The surface this nanobody covers is a mostly helical patch on an Hpt domain-containing protein from Kordiimonadales. All structures and outcomes here are computer predictions, and none has been measured.

Target sequence, possibly one domain of the protein: MMTDVPTFDPDPFERIKADVGEETARVLMASFRAEVEDALEALFAHHDGGNWALLDVESHALKSTARTFGALALGEAAERVEKEAEAGGVSEEAMAMLRETIIATLEATT

Starting binder: QVQLVESGGGLVQPGGSLRLSCAASRSISSRYVVGWYRQAPGKERESVASHLTGVSAYYADSVKGRFTISRDNAKNTVYLQMNSLKPEDTAVYYCTTLRVGTLPRSWGQGTQVTVSS

In silico complex, binder last:
Amino acid sequence: MMTDVPTFDPDPFERIKADVGEETARVLMASFRAEVEDALEALFAHHDGGNWALLDVESHALKSTARTFGALALGEAAERVEKEAEAGGVSEEAMAMLRETIIATLEATT
Amino acid sequence: QVQLVESGGGLVQPGGSLRLSCAASRSISSRYVVGWYRQAPGKERESVASHLTGVSAYYADSVKGRFTISRDNAKNTVYLQMNSLKPEDTAVYYCTTLRVGTLPRSWGQGTQVTVSS
């Protein structure tokens, strides 16, 4: 069941922006968005190939990065993929949720 | 995990200068945001300066024109040049790094700067 977690909590990124300045913060957000876009392709390729170990490692990294930037829904979706990979196989449902959440996250950070 | 060690603090008269150093235990490449924070007694820690390669350095309004952040990647060292020091600059100064795309942020143990009037 999908949680009531928001797509994006602005507080973590506002704190980053206050600490490093707006110009640096824009570069960090652009880098985050690029990583999220790359994850969409990479994670699905790993899933198609049954590469659960790679899926585990990369979904763990995505979870951590997402939570740092305040992308809470993406953090939750990545955590589900991570846990299923650790258990030996990631469901199509978890991957569909991940795709939907990545798209929503990219839309929320334009 | 990057370990950070600050040095260069001390006692200085108002109007004086001090240069803080922060040695990193491993390479701090262009992908790292480096920064300096300070905390005076009874106050919250505040960002003083930060820098990401290819971006203009950020400075808090209270230190603009007086402080300069820099780094020497060959020596894995970050610097804070502090000029025209004032008593309100008295604080423990902390070095920090934040790698682009990953967390958590690394912190040093701090170095004391005291500007006596």

Numbering runs sequentially along each chain and follows no antibody scheme. Each trial mutates the incumbent, the best binder so far, and is compared with it.

## Trial 1: positions 55 and 56

The mutations are V to L at position 55 and S to G at position 56, both in CDR2. The starting binder cannot be placed reliably on the target, so neither residue has known contacts. After these mutations, the binder is predicted to bind more loosely. Its placement stays uncertain, and the start remains the incumbent.

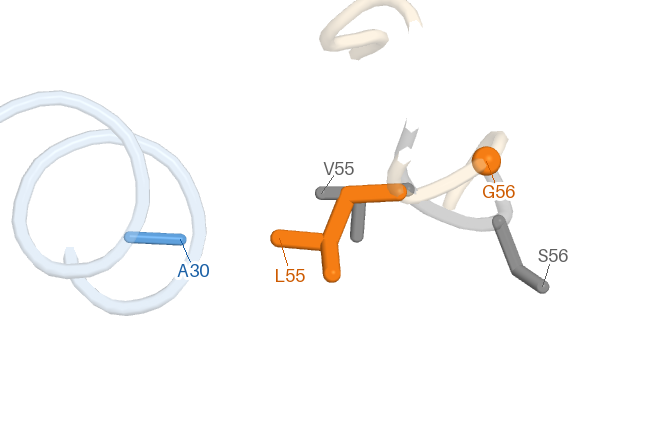
V to L at position 55 and S to G at position 56 near target A30, with the designs superposed, old side chains gray, new ones orange and target residues blue. Each close-up shows one of several predicted models, with close polar atoms joined by dashes; the text goes by what most predictions agree on, which may be fewer bonds.

## Trial 2: position 55

V to H at position 55 puts a polar ring in place of a small hydrophobic side chain with no established partner. The binder bearing it is predicted to underperform the incumbent. No dependable pose emerges to explain why, and valine stays.

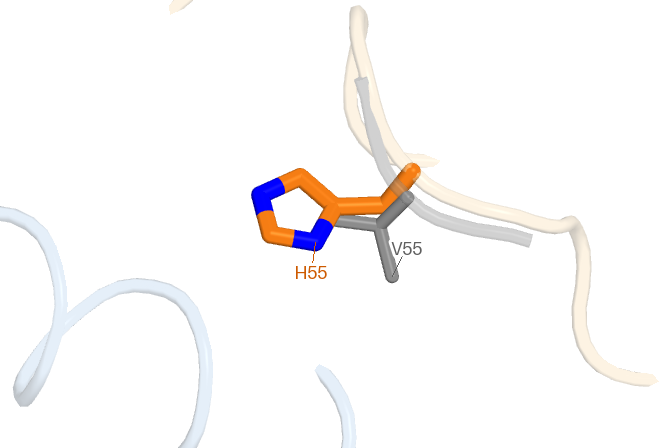
V to H at position 55, with the designs superposed and no target residue close enough to draw.

## Trial 3: positions 50 and 103

S to R at position 50 in CDR2 comes with L to V at position 103 in CDR3, neither with known contacts. There is reason to expect that the pair weakens binding. With the complex still unsettled, the added charge cannot be judged apart from the shortened side chain. Both are dropped.

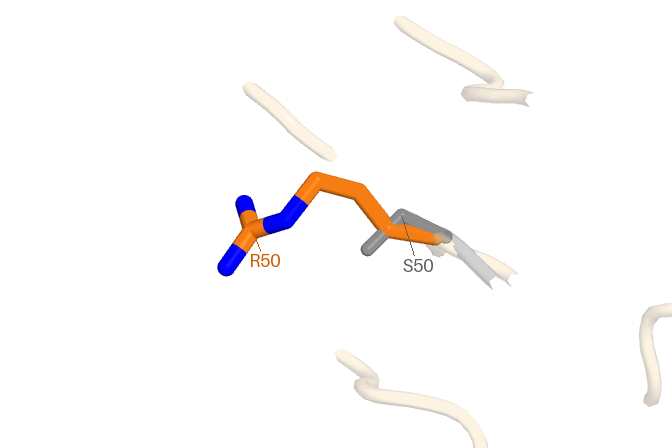
S to R at position 50, with the designs superposed and no target residue within drawing range.

## Trial 4: position 55

V to K at position 55 replaces the unplaced valine with a long, positively charged side chain. After this mutation, the binder is expected to bind more loosely, so it is set aside. No contacts can be trusted, but the histidine and lysine results both suggest that valine suits this position better than a larger polar residue.

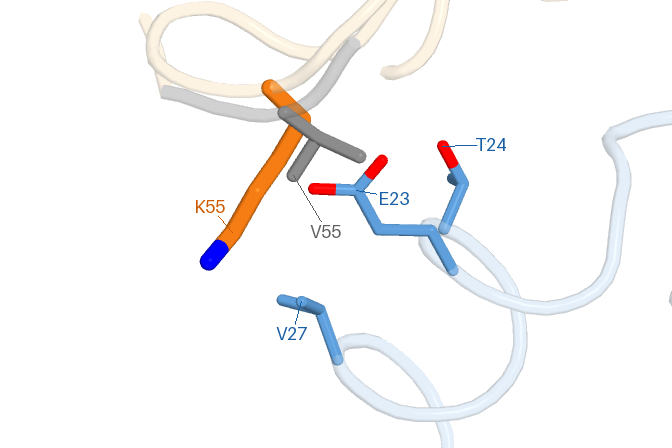
V to K at position 55, with target E23, T24 and V27.

## Trial 5: positions 33, 50, 55 and 103

The mutations are V to W at position 33 in CDR1, S to L at position 50, V to A at position 55 and L to E at position 103. None of the old residues has a defined partner. The binder bearing them is expected to fall behind the incumbent. No clear interface identifies a cause, and none is kept.

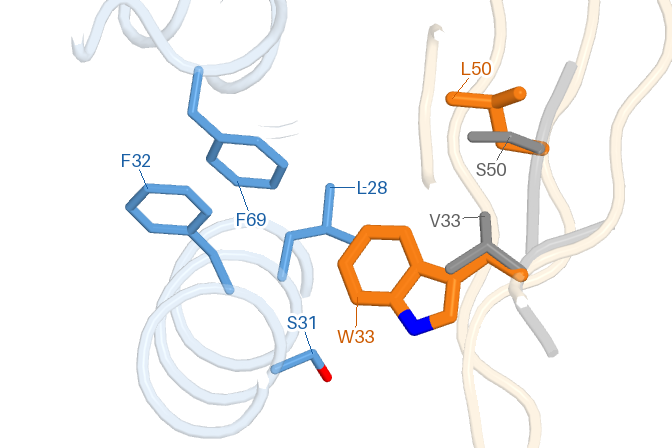
V to W at position 33 and S to L at position 50 in superposed designs, with target L28, S31, F32 and F69.

## Trial 6: position 98

L to Q at position 98 swaps a CDR3 leucine, its contacts unknown, for an amide of similar size. There is reason to expect weaker binding, and leucine stays. Hydrophobic character may matter here, though the uncertain pose cannot confirm it.

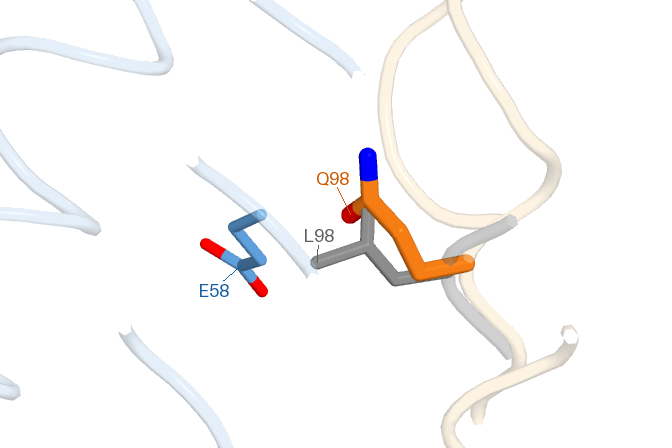
L to Q at position 98 in superposed designs, with target E58.

## Trial 7: positions 50, 56, 58 and 98

This trial combines S to R at position 50, S to R at position 56, Y to D at position 58 and L to Q at position 98, all without known contacts. After these mutations, the binder is predicted to hold the target more loosely. The glutamine, already unfavorable alone, may contribute, but there is no reliable pose to consult. The incumbent stands.

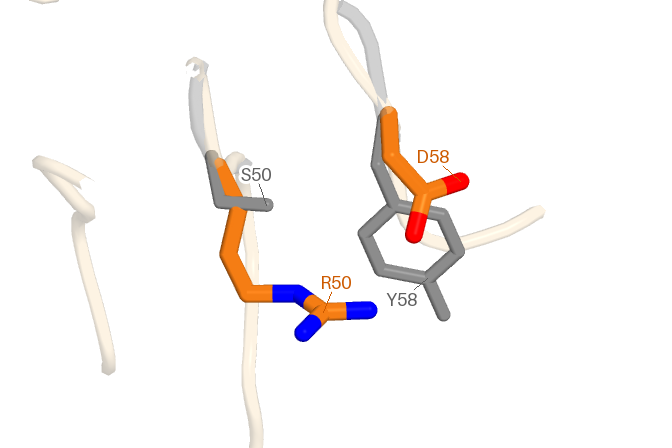
Y to D at position 58 and S to R at position 50, with the designs superposed and no target residue near enough to show.

## Trial 8: positions 58 and 102

Y to H at position 58 in CDR2 accompanies T to S at position 102 in CDR3, again with no earlier contacts to go on. The binder bearing them is predicted to outperform the incumbent, and both are carried forward.

The complex now has a well-defined pose. Binder H58 hydrogen-bonds to the backbone of target D19 and rests against target V20 and G21, while binder S102 makes no lasting contact. A compact polar ring plausibly suits this spot, where a target helix gives way to a loop, although the trial does not separate the two mutations.

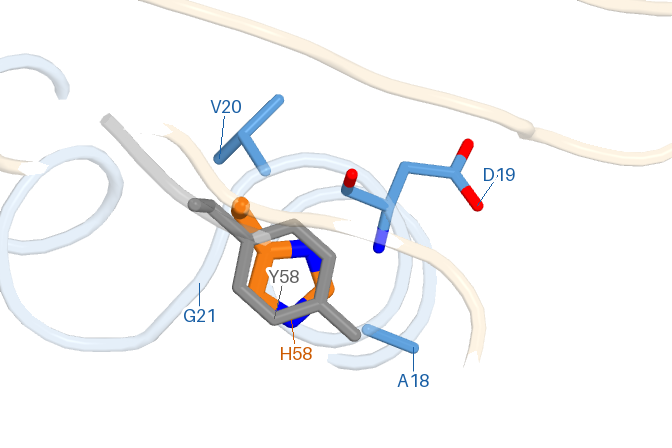
Y to H at position 58, with target A18, D19, V20 and G21.

## Trial 9: positions 100 and 103

The mutations are V to R at position 100 and L to F at position 103. The valine sits against target L28, S31, F32, E35 and F69, and the leucine against target S64. There is reason to expect that the pair makes binding much weaker. The pose becomes unreliable, perhaps because arginine fits poorly among the target's leucine and phenylalanines, or because the new ring crowds CDR3. Neither is kept.

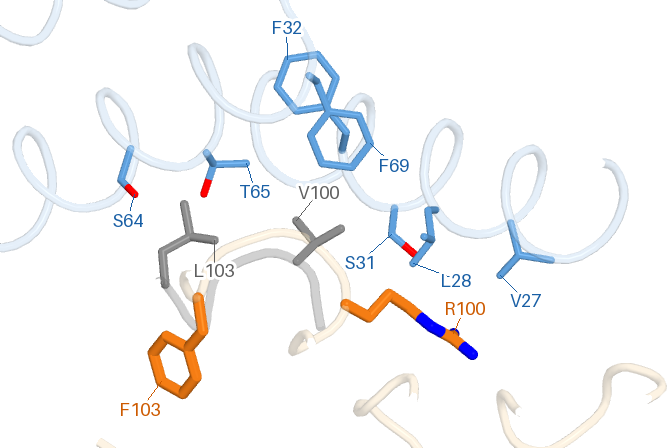
V to R at position 100 and L to F at position 103, with target residues including L28, F32, S64 and F69.

## Trial 10: positions 50, 52, 100 and 101

In CDR2, S to I at position 50 replaces a serine that hydrogen-bonds to the target's D19 backbone and touches its V20, and L to A at position 52 trims a leucine lying on target T24 and V27. In CDR3, V to P at position 100 alters the contact with the target's hydrophobic patch, and G to A at position 101 changes a residue grazing target E35 and T65.

After these mutations, the binder is predicted to bind far more loosely, and all are discarded. It no longer docks convincingly. With both loops disturbed, no single cause stands out.

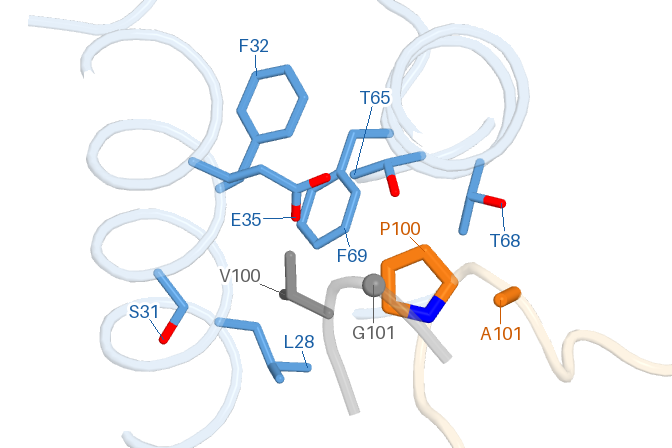
V to P at position 100 and G to A at position 101 in superposed designs, with target residues including L28, F32, E35 and T65.

## Trial 11: positions 33, 50, 55 and 105

The mutations are V to G at position 33, S to Y at position 50, V to I at position 55 and R to H at position 105. Binder V33 touches target V20, T24 and L28, and binder S50 bonds to the target's D19 backbone. Binder V55 meets target E23, and binder R105 just brushes target D19.

The binder bearing this set is predicted to fall far behind the incumbent, which stands. The defined pose is gone. Glycine may leave a gap and tyrosine may crowd the serine's site, but neither effect is isolated.

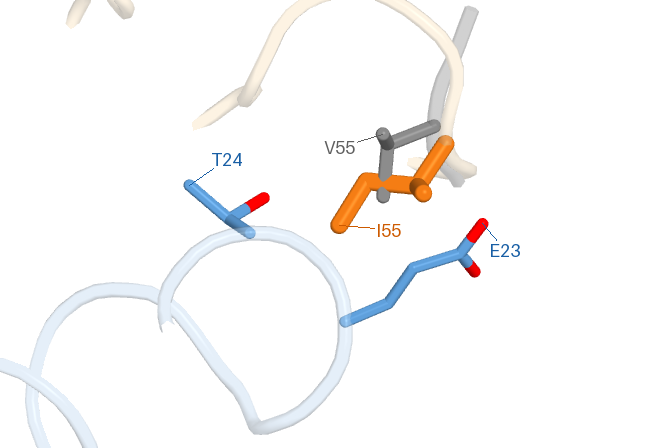
V to I at position 55 in superposed designs, with target E23 and T24.

## Trial 12: position 52

L to S at position 52 changes only the leucine that covers target T24 and V27. There is reason to expect much weaker binding, so leucine stays. The binder loses its clear placement. Serine is probably too short and polar to cover these neighboring turns of helix, and the same loss of bulk may have hurt the alanine variant in trial 10.

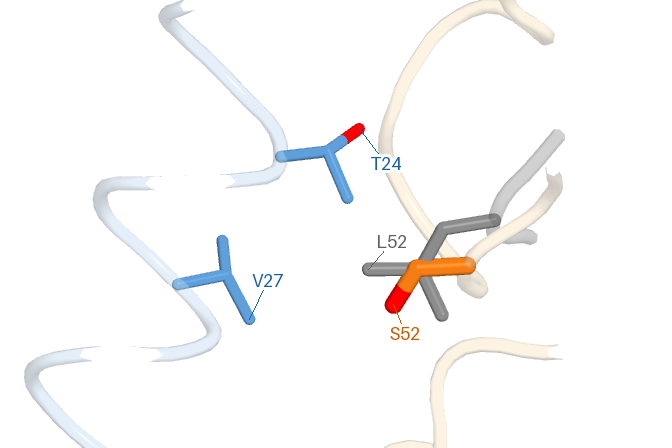
L to S at position 52, with target T24 and V27.

## Trial 13: positions 58 and 103

H to M at position 58 replaces the ring contacting target D19, V20 and G21, and L to Y at position 103 replaces the leucine beside target S64. After these mutations, the binder is expected to bind more loosely, and both are dropped. The pose is uncertain. Methionine cannot reproduce histidine's hydrogen bond, but the bulky tyrosine could equally be responsible.

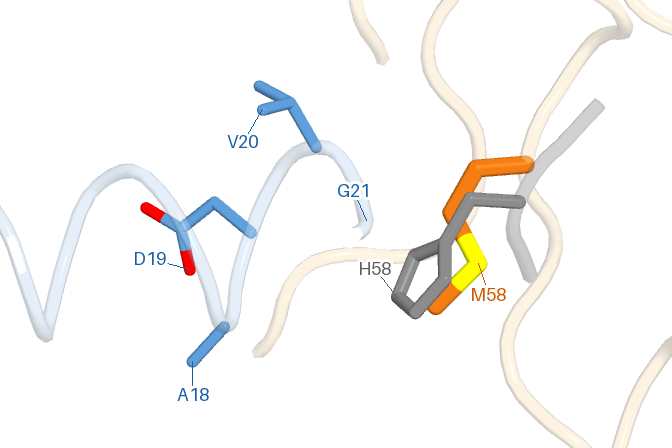
H to M at position 58, with target A18, D19, V20 and G21.

## Trial 14: position 100

V to T at position 100 exchanges a methyl for a hydroxyl in the side chain facing target L28, S31, F32, E35 and F69. The binder bearing it is expected to underperform the incumbent, so valine stays. The pose is no longer dependable. Because the shape hardly changes, the likely cost is putting a polar group against a largely hydrophobic surface, which also fits the arginine result.

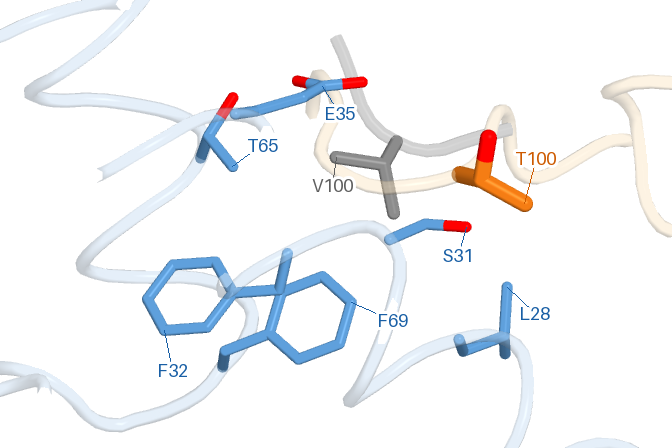
V to T at position 100, with target L28, S31, F32, E35, T65 and F69.

## Trial 15: positions 50 and 98

S to I at position 50 removes the hydroxyl beside target D19 and V20, and L to F at position 98 enlarges a residue that only skims target L28. There is reason to expect that the pair makes binding much weaker. No trustworthy pose remains. Crowding at either position or a lost hydrogen bond could explain it, and neither mutation is kept.

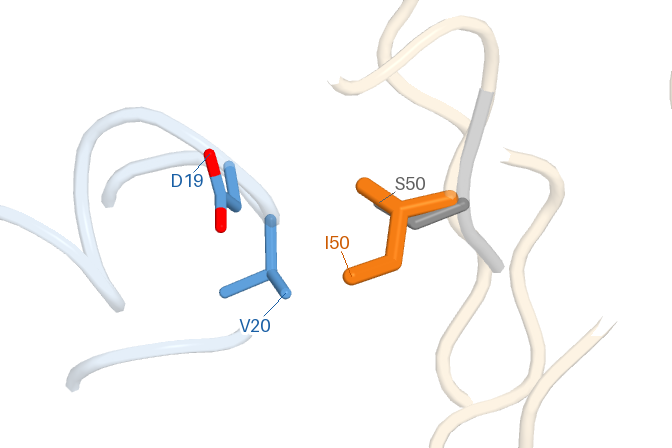
S to I at position 50 in superposed designs, with target D19 and V20.

## Trial 16: position 104

P to R at position 104 replaces a CDR3 proline that has no persistent target contact. After this mutation, the binder is predicted to bind far more tightly, and it becomes the incumbent.

The arginine makes no steady contact either, but the interface shifts. Binder L103 now lies against target L28 and F69, and binder H58 gains a hydrogen bond to the target's A18 backbone. Binder V33 leaves target L28, and binder V100 leaves target S31 and E35. Removing proline's backbone constraint may let CDR3 seat its leucine on the hydrophobic patch, though a role for the added charge cannot be excluded.

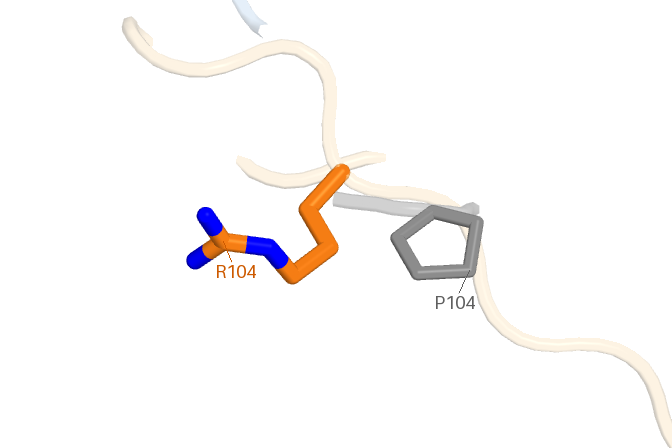
P to R at position 104, with the designs superposed and no target residue close enough to draw.

## Trial 17: positions 50 and 103

The mutations are S to I at position 50, which touches target V20, and L to T at position 103, which now rests on target L28, T68 and F69. The binder bearing them is predicted to do far worse than the incumbent, which stands. Its placement becomes doubtful. Threonine would cover less of the hydrophobic patch, but isoleucine at position 50 has appeared only in much poorer variants, so either may be the cause.

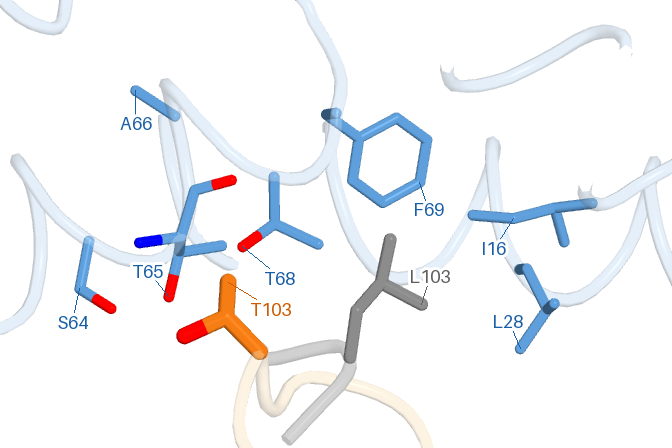
L to T at position 103 in superposed designs, with target residues including L28, T65, T68 and F69.

## Trial 18: positions 29, 99, 101 and 105

S to D at position 29 in CDR1 joins R to N at position 99, G to Q at position 101 and R to M at position 105 in CDR3. Of the old residues, only the glycine engages the target steadily, through a backbone hydrogen bond to target S31. There is reason to expect that the set strengthens binding, and all are carried forward.

Binder Q101 only grazes target S31, and the other new residues make no stable contact. Binder V100 takes over the backbone bond to target S31 and gains target V27, while binder L98 settles on target L28 and binder L103 leaves target T68. The gain may come from reseating CDR3 or from reducing the binder's positive charge, and no one mutation can be credited.

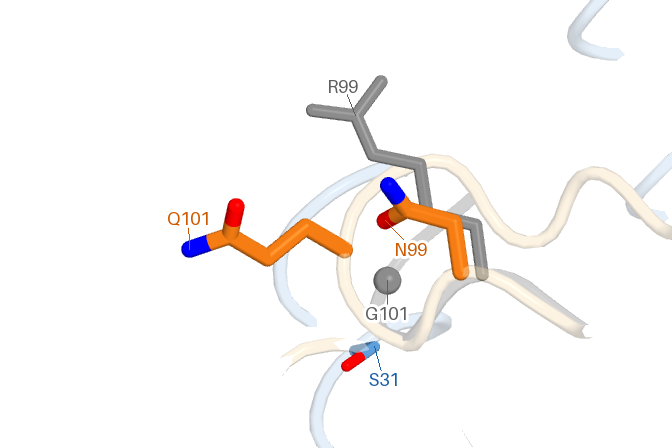
G to Q at position 101 and R to N at position 99 in superposed designs, with target S31.

## Trial 19: position 58

H to Y at position 58 restores the starting residue where histidine lies against target V20 and G21. After this mutation, the binder is predicted to bind more loosely, so histidine stays.

Tyrosine hydrogen-bonds to the target's A18 backbone and touches its D19, V20 and G21, and binder L103 regains target T68. However, binder S50 loses both its bond to the target's D19 backbone and its contact with target V20, and binder L98 loses target L28. The larger ring seems to make its own contacts at the expense of others, which supports a role for histidine in trial 8.

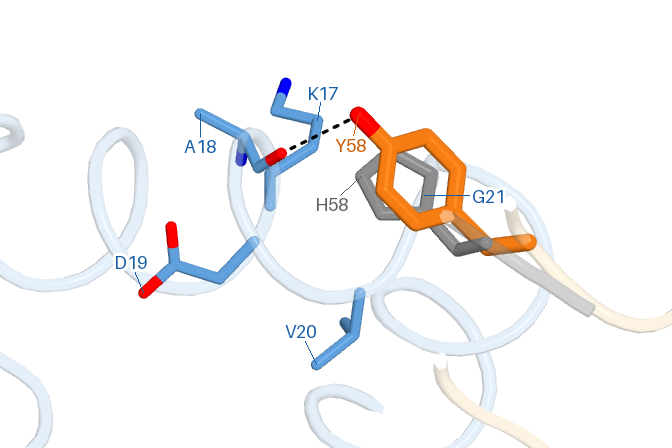
H to Y at position 58, with target K17, A18, D19, V20 and G21.

## What this target wants

The best design is the incumbent from trial 18, carrying the mutations of trials 8, 16 and 18. It has a confidently modelled interface and is predicted to bind far better than the start.

Final binder: QVQLVESGGGLVQPGGSLRLSCAASRSIDSRYVVGWYRQAPGKERESVASHLTGVSAHYADSVKGRFTISRDNAKNTVYLQMNSLKPEDTAVYYCTTLNVQSLRMSWGQGTQVTVSS

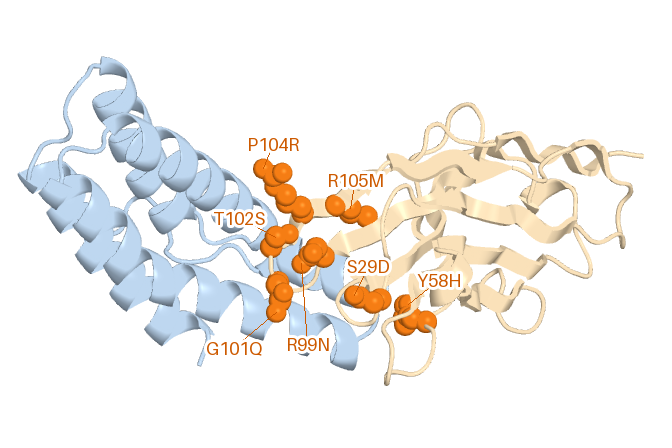
The whole final complex, with the target pale blue, the binder pale orange and side chains that differ from the start shown as orange spheres.

Around target D19 to G21, the predictions favor compact polar side chains in CDR2. Binder S50 bonds to the target's D19 backbone, and binder H58, preferred over tyrosine, lies on target V20 and G21. The binder's framework residues Y37 and S47, never varied, also hydrogen-bond to target D19. Every variant with a larger residue at position 50 fares worse, though always alongside other mutations.

Along the adjoining helix and the hydrophobic patch, the predictions favor aliphatic side chains. Binder V55 meets target E23, binder V33 meets target T24, and binder L52 covers target T24 and V27. In CDR3, L98, V100 and L103 converge on target L28, with the valine also reaching target V27 and bonding through its backbone to target S31. Binder L103 extends over target S31, F32, T65 and F69.

The clearest things to avoid are polar replacements at binder positions 52, 55, 98 and 100, each predicted to weaken binding on its own. At position 104 the predictions strongly favor arginine over proline, although neither holds a target contact, so residues that may shape CDR3 deserve as much attention as those that touch the target.